The target was the toxin YoeB from Pseudomonadota.

Target sequence: MMLTWASQAWQDYLYWQSRDKKTLKRINTLIKDIQRQPFQGLGDPEPLRHQWSGYWSRRIDREHRLVYKVTDNAVVIVQCRYHY

Starting nanobody sequence: QVQLQESGGGLVQAGGSLRLSCTTSGFISSSAAISWFRQAPGEEREFVGAILVEFGDTDYADSVEGRFTISRDNAKNTFYLQMNSLKTEDTAVYYCARTRRFQISADEYKRYAVWGQGTQVTVSS

In silico complex, binder last:
């Protein structure tokens, strides 16, 4: 599966890279787990409520979520900062 | 700064159709959604549907699914809400907003959303 980044997700990732490497490592761990098992595993995976079909979240910490979409051939990272 | 203006509201018979427009000025981030809400007198604002600016994916409330369609002008400064098979319960003031793309709660939208002024839609029986 390809790993693809939305523009905001890449900006979020760069934010963590410059400010909080512990949080960046957590995000990296979650992304690896998503690629292995997109719908179960680390970070309490949940489908996004309110009808955004195909979008899922995993918990980075109390304040932040990793939001992603799974397509037939890619995992699309949509954001990795703030709570949706 | 982003500004939004709704237009196209009016009076329409039940079973009819109406297309609302949301004209935007200023920059709309690719990370945003354009969302439609409605509010009937004495009720809270209710989510109607949204379109993701970057991806074009749409999502709708159960009450309007299959009847309403959100689209975007090729010039990319106007968004539309096409409303078909209208019912009297669709009567409301309709708002468009620039929002965060996934969170649809009244508290979040009050804090983070940029709202239009609204347009009245009245569906007569």

All structures and binding effects described here were computed, and none was tested by experiment.

With p.Arg100Val introduced into the binder's CDR3 loop, predicted affinity fell. Arg100 had no steady target contact, yet the valine variant could not be placed reliably on YoeB. The arginine may have supported the loop's shape, but the contacts offered no explanation. The starting design remained the current lead.

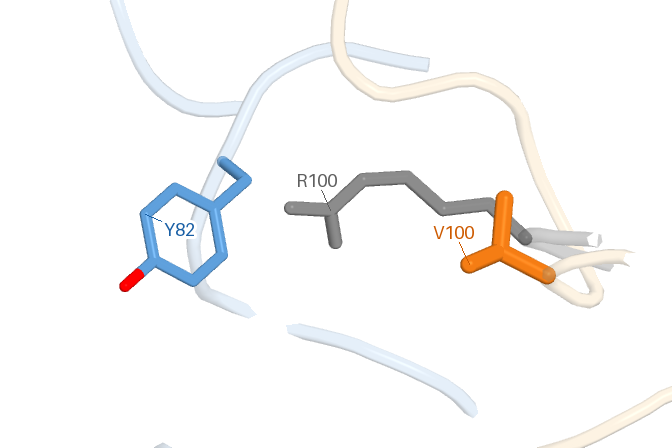
The p.Arg100Val change is shown with target Tyr82, with the old side chain gray, the new one orange and the target blue. Here and below, any dashes link polar atoms that lie close in one sampled model; the text counts only contacts that most of the models share.

Introducing p.Glu108Ser into CDR3 gave an improvement in predicted binding, and this variant became the current lead. Both side chains only grazed target Tyr84, suggesting an indirect benefit. Elsewhere, binder Phe47 and Ile104 settled against target Gln51, and binder Glu54 gained a hydrogen bond to target Ser7.

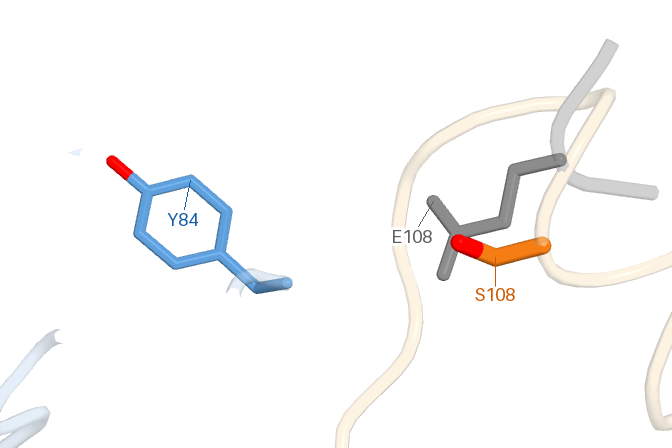
The p.Glu108Ser change is shown with target Tyr84.

The model suggested that p.Ser31Lys in CDR1 with p.Phe102Met in CDR3 left affinity far lower than before. Ser31 had rested against target Gln8, while Phe102 had nestled among target Leu48, Trp52, Tyr55, Val67 and Val78. No dependable complex emerged, and the pair was dropped. Flexible methionine may have filled that hydrophobic patch less well than a flat ring, although the lysine could also have been responsible.

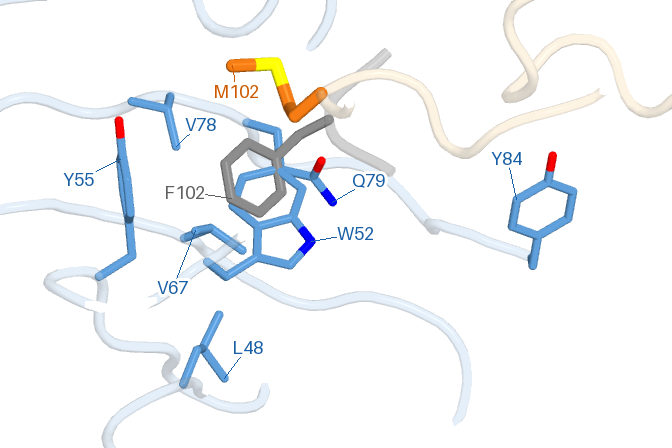
The p.Phe102Met change appears with target Leu48, Trp52, Tyr55, Val67 and Val78.

Had p.Phe55Lys in CDR2 and p.Arg101Met in CDR3 been adopted, the predicted hold on the target would have been far weaker. Phe55 had covered target Ala6 and Val76, a nonpolar surface ill suited to a charge. Arg101 had lain against target Gln8 and Tyr82 and formed a salt bridge with Asp12, which neutral methionine could not replace. The variant's binding position was uncertain.

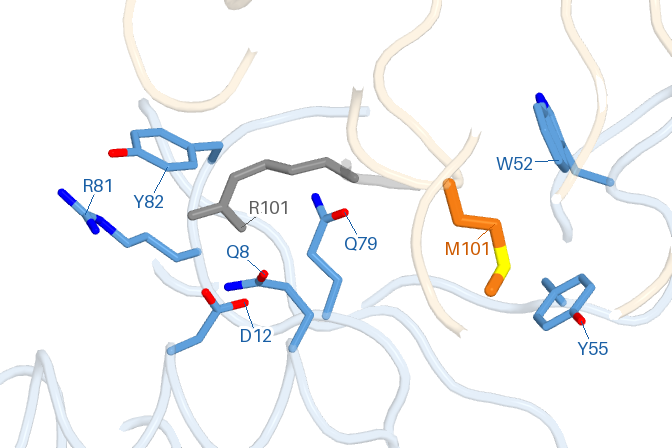
The p.Arg101Met change appears with target Gln8, Asp12 and Tyr82.

For the variant combining p.Leu52Phe, p.Gln103Thr and p.Ser105Asp, predicted binding deteriorated sharply. Binder Leu52 in CDR2 had contacted target Trp52 and Tyr55, whereas Gln103 and Ser105 in CDR3 had only skimmed the surface. Without a trustworthy structure, the loss could not be traced to any one change, and the current lead stood.

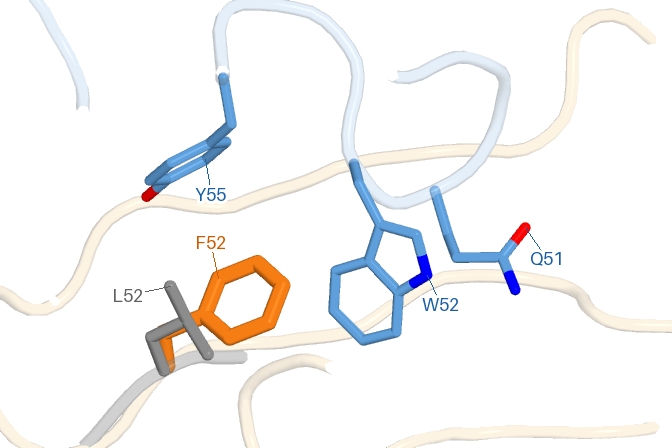
The p.Leu52Phe change is drawn with target Gln51, Trp52 and Tyr55.

When p.Ala33Leu, p.Leu52Phe and p.Ala106Ser were introduced, the modelled complex was tighter, and all three were carried forward. Leu33 in CDR1 reached target Trp52, which the shorter alanine had not steadily touched. Binder Phe52 met the same tryptophan but gave up target Tyr55, and Ser106 made no lasting contact. Fuller hydrophobic cover of the tryptophan plausibly helped, though no change was isolated. Phenylalanine at binder position 52 was evidently acceptable in this company.

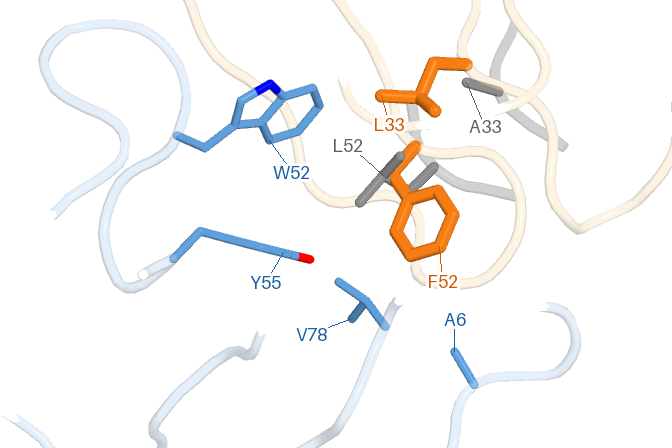
The p.Leu52Phe and p.Ala33Leu changes appear with target Trp52, Tyr55 and Val78.

With p.Phe52Val, p.Arg101Lys and p.Arg111Val introduced, computed affinity fell steeply, and none was kept. No convincing bound arrangement was found. Valine offered less surface to target Trp52, and lysine, though still positive, may not have reproduced arginine's simultaneous bonds to target Asp12 and the Arg81 backbone. Binder Arg111 had no stable target contact at this stage.

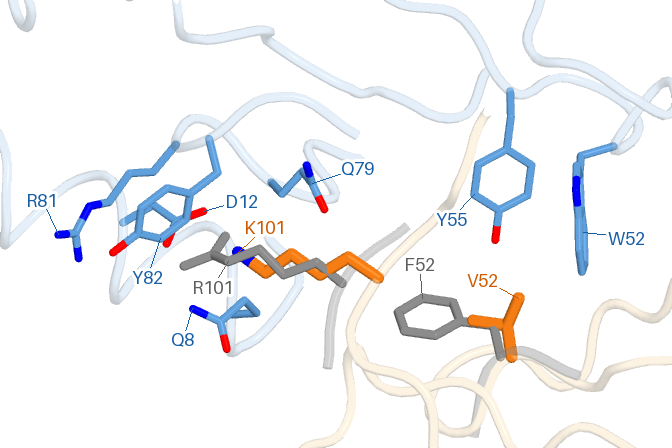
The p.Arg101Lys and p.Phe52Val changes appear with target Asp12, Trp52, Tyr55 and Arg81.

Introducing p.Phe52Leu and p.Glu54Leu into CDR2 brought a decline in predicted binding, leaving the current lead in place. The restored Leu52 touched target Trp52 and Tyr55. Leu54, however, only brushed target Ala6 and lacked glutamate's hydrogen bonds to the side chain and backbone of target Ser7. Losing that polar attachment was a likely cost, though inseparable from the reversion.

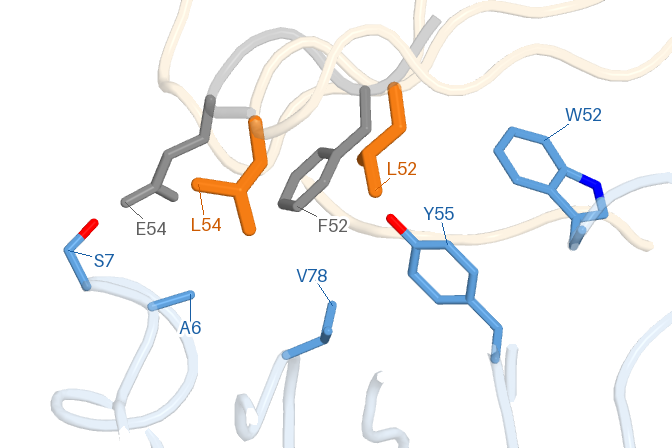
The p.Phe52Leu and p.Glu54Leu changes are drawn with target Ala6, Ser7, Trp52 and Tyr55.

The model suggested that the next step, p.Arg101Asn with p.Gln103Leu, left affinity lower than before. Short, neutral Asn101 lost the salt bridge to target Asp12 and made only glancing contacts, while Leu103 lost glutamine's faint touch on target Tyr84. A new hydrogen bond from binder Asp59 to target Trp52 apparently did not compensate, and both changes were discarded.

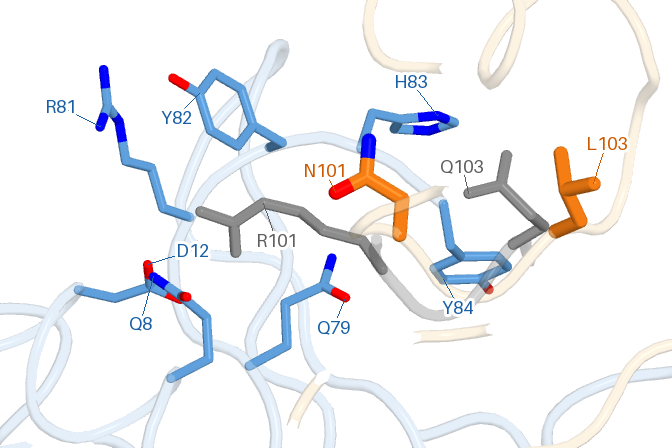
The p.Arg101Asn and p.Gln103Leu changes appear with target Asp12, Arg81, Tyr82 and Tyr84.

With p.Thr99Ser and p.Gln103Thr in CDR3, the target was expected to be held more tightly, and this variant became the current lead. Ser99 made no steady contact, and Thr103 only skimmed target Trp52 and Tyr84. The smaller side chains may have let their neighbours settle: binder Arg101 gained a hydrogen bond to target Gln79, and binder Phe52 and Phe102 reached target Tyr55 and Val67, respectively, although some packing on target Gln79 and Tyr84 was lost.

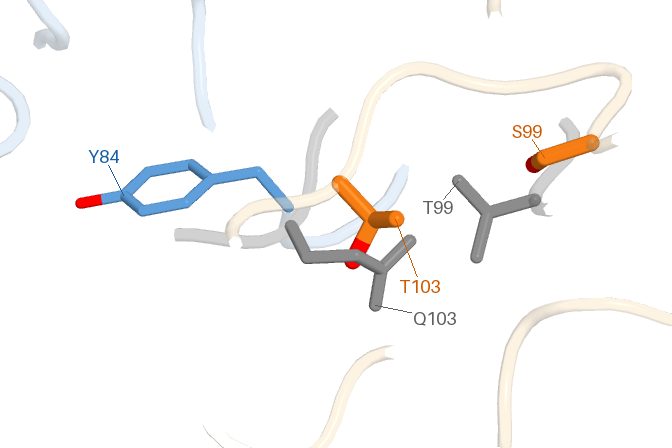
The p.Gln103Thr and p.Thr99Ser changes are shown with target Tyr84.

For the variant carrying p.Asp59Trp, p.Ile104Phe and p.Ser105Tyr, predicted binding deteriorated greatly, so the current lead stayed. Trp59 in CDR2 lost aspartate's hydrogen bond to the target Trp52 backbone. Phe104 kept contact with that tryptophan but lost target Leu48 and Tyr84, the latter now met by Tyr105. Binder Leu33, Ala50 and Phe52 all came away from target Trp52, suggesting that the added rings disrupted an existing fit.

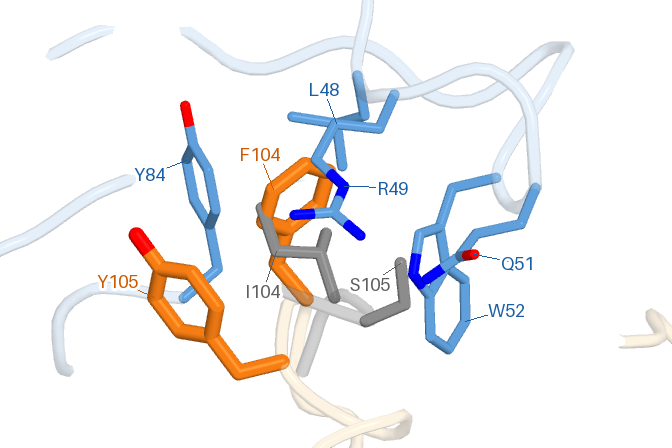
The p.Ile104Phe and p.Ser105Tyr changes appear with target Leu48, Trp52 and Tyr84.

When p.Arg101Asn and p.Arg111Lys were introduced, the modelled complex was much weaker, and neither was retained. Asn101 again forfeited the bridge to target Asp12. Binder Arg111 in CDR3 had by now formed hydrogen bonds to the backbone of target His83 and Tyr84, and lysine kept neither. Positive charge alone seemed insufficient there, perhaps because arginine's broad guanidinium group supplied the necessary reach and geometry.

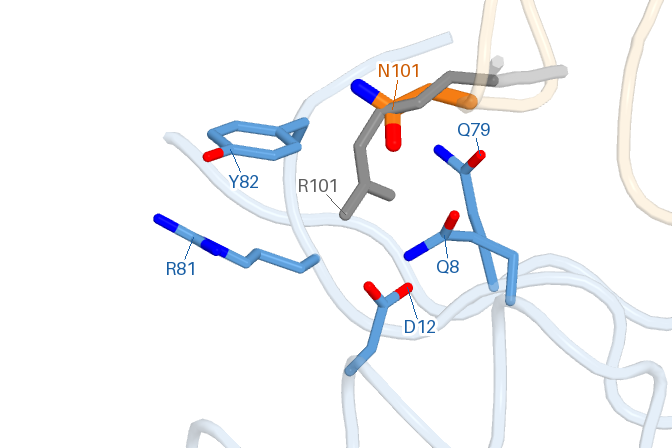
The p.Arg101Asn change is drawn with target Gln8, Asp12, Gln79, Arg81 and Tyr82.

With p.Thr58Phe, p.Ile104Leu and p.Arg111Phe introduced, predicted affinity fell, and the current lead was unchanged. Binder position 58 stayed peripheral. Leu104 left target Trp52, gaining Val67, His83 and a backbone hydrogen bond with Tyr84. Phe111 leaned on target Tyr84 but could not supply arginine's hydrogen bonds. The new contacts were apparently worth less than those they replaced.

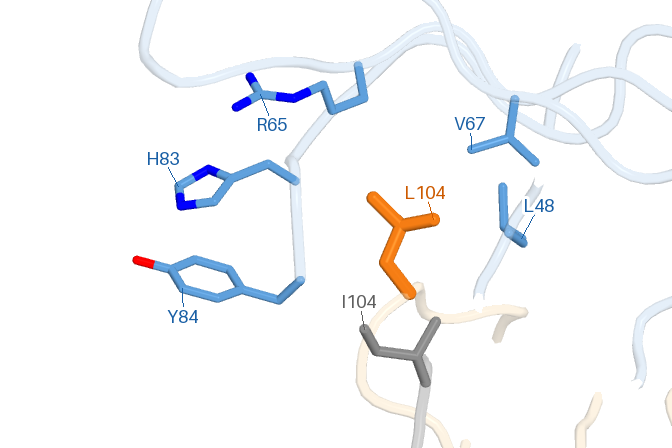
The p.Ile104Leu change appears with target Leu48, Val67, His83 and Tyr84, with the old binder superimposed on the new pose.

Introducing p.Leu33Ser and p.Arg101Trp produced a large decline in computed binding, and the pair was set aside. Small, polar Ser33 no longer touched target Trp52. Trp101 preserved packing against target Gln8, Gln79 and Tyr82, but offered Asp12 a hydrogen bond in place of a salt bridge. Reduced hydrophobic cover and lost charge pairing could each have contributed.

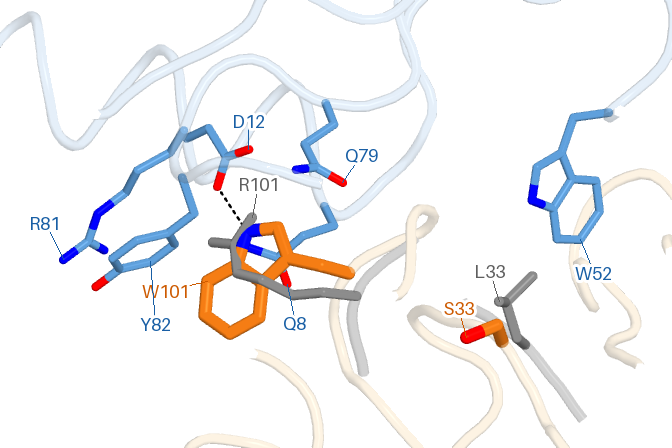
The p.Arg101Trp and p.Leu33Ser changes appear with target Gln8, Asp12, Trp52 and Tyr82.

The model suggested that p.Ala32Asp with p.Thr103Leu left affinity far below that of the current lead, which was retained. Neither residue at binder position 32 steadily touched the target. Leu103 pressed against target Tyr84, which threonine had only grazed, but binder Phe52, Arg101 and Phe102 each lost an interaction. Either the new CDR1 charge or the larger CDR3 side chain may have shifted the loops.

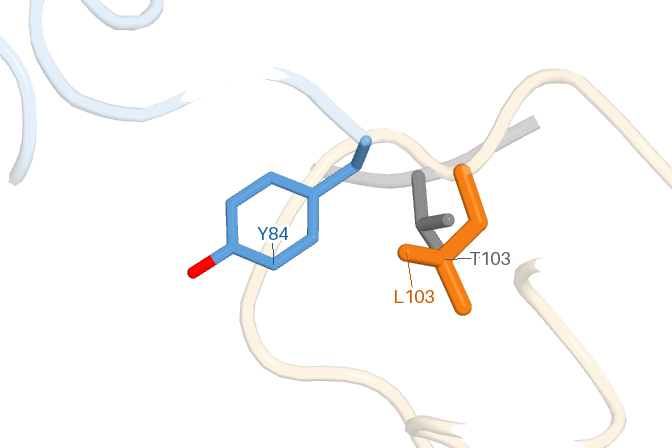
The p.Thr103Leu change is shown with target Tyr84.

Had p.Ala50Tyr, p.Asp57Ser and p.Arg111Gly been adopted, the target would have been held far more weakly, according to the prediction. Tyr50 contacted target Trp52, as alanine already had. Ser57 in CDR2 lost aspartate's packing, its hydrogen bond to target Tyr55 and its salt bridge with target Lys69. Gly111 released the target's terminal backbone, and binder Asp59 also disengaged. The damage was probably shared among these losses.

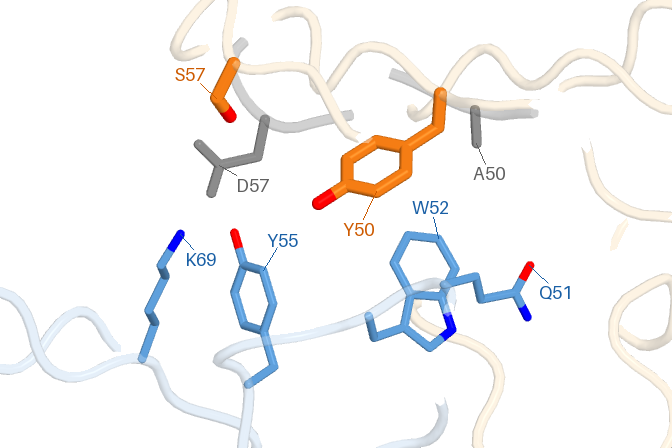
The p.Asp57Ser and p.Ala50Tyr changes appear with target Gln51, Trp52, Tyr55 and Lys69.

The best design overall came from the tenth step and was predicted to bind far better than the start, with a confidently modelled interface. It carried p.Ala33Leu, p.Leu52Phe, p.Thr99Ser, p.Gln103Thr, p.Ala106Ser and p.Glu108Ser.

Final sequence: QVQLQESGGGLVQAGGSLRLSCTTSGFISSSALISWFRQAPGEEREFVGAIFVEFGDTDYADSVEGRFTISRDNAKNTFYLQMNSLKTEDTAVYYCARSRRFTISSDSYKRYAVWGQGTQVTVSS

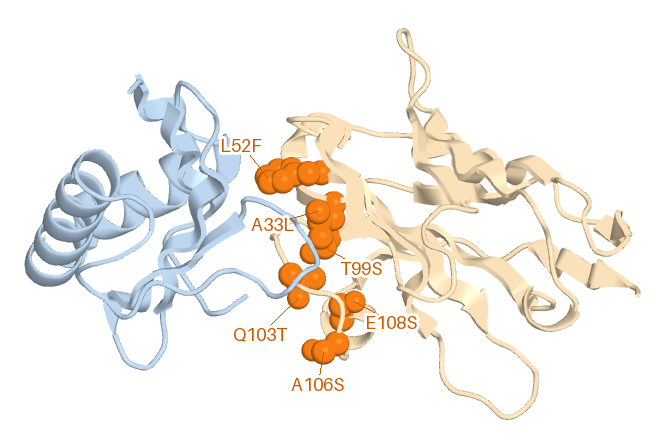
The whole final complex is shown with the target pale blue, the binder pale orange and the side chains that differ from the start as orange spheres.

The predictions favored a hydrophobic centre built around target Trp52 by binder Leu33, Ala50, Phe52, Phe102 and Ile104. The Phe102 ring also spanned target Leu48, Tyr55, Val67 and Val78, while binder Phe55 covered target Ala6 and Val76.

Around that centre, they favored acidic side chains in CDR2: Glu54 for target Ser7, Asp57 for target Tyr55 and Lys69, and Asp59 for the target Trp52 backbone. In CDR3 they favored Arg101 for target Asp12 and Gln79, and Arg111 for the backbone of target His83 and Tyr84. Small polar residues suited binder positions 99, 103, 106 and 108, though only Ser108 was tested alone.

Mostly on the evidence of combined changes, the predictions argued against replacing those arginines even with lysine, removing the acidic partners, exchanging Phe55 or Phe102 for flexible side chains, or crowding further rings around target Trp52. They also favored keeping binder Arg100, which mattered despite having no steady target contact when it was changed.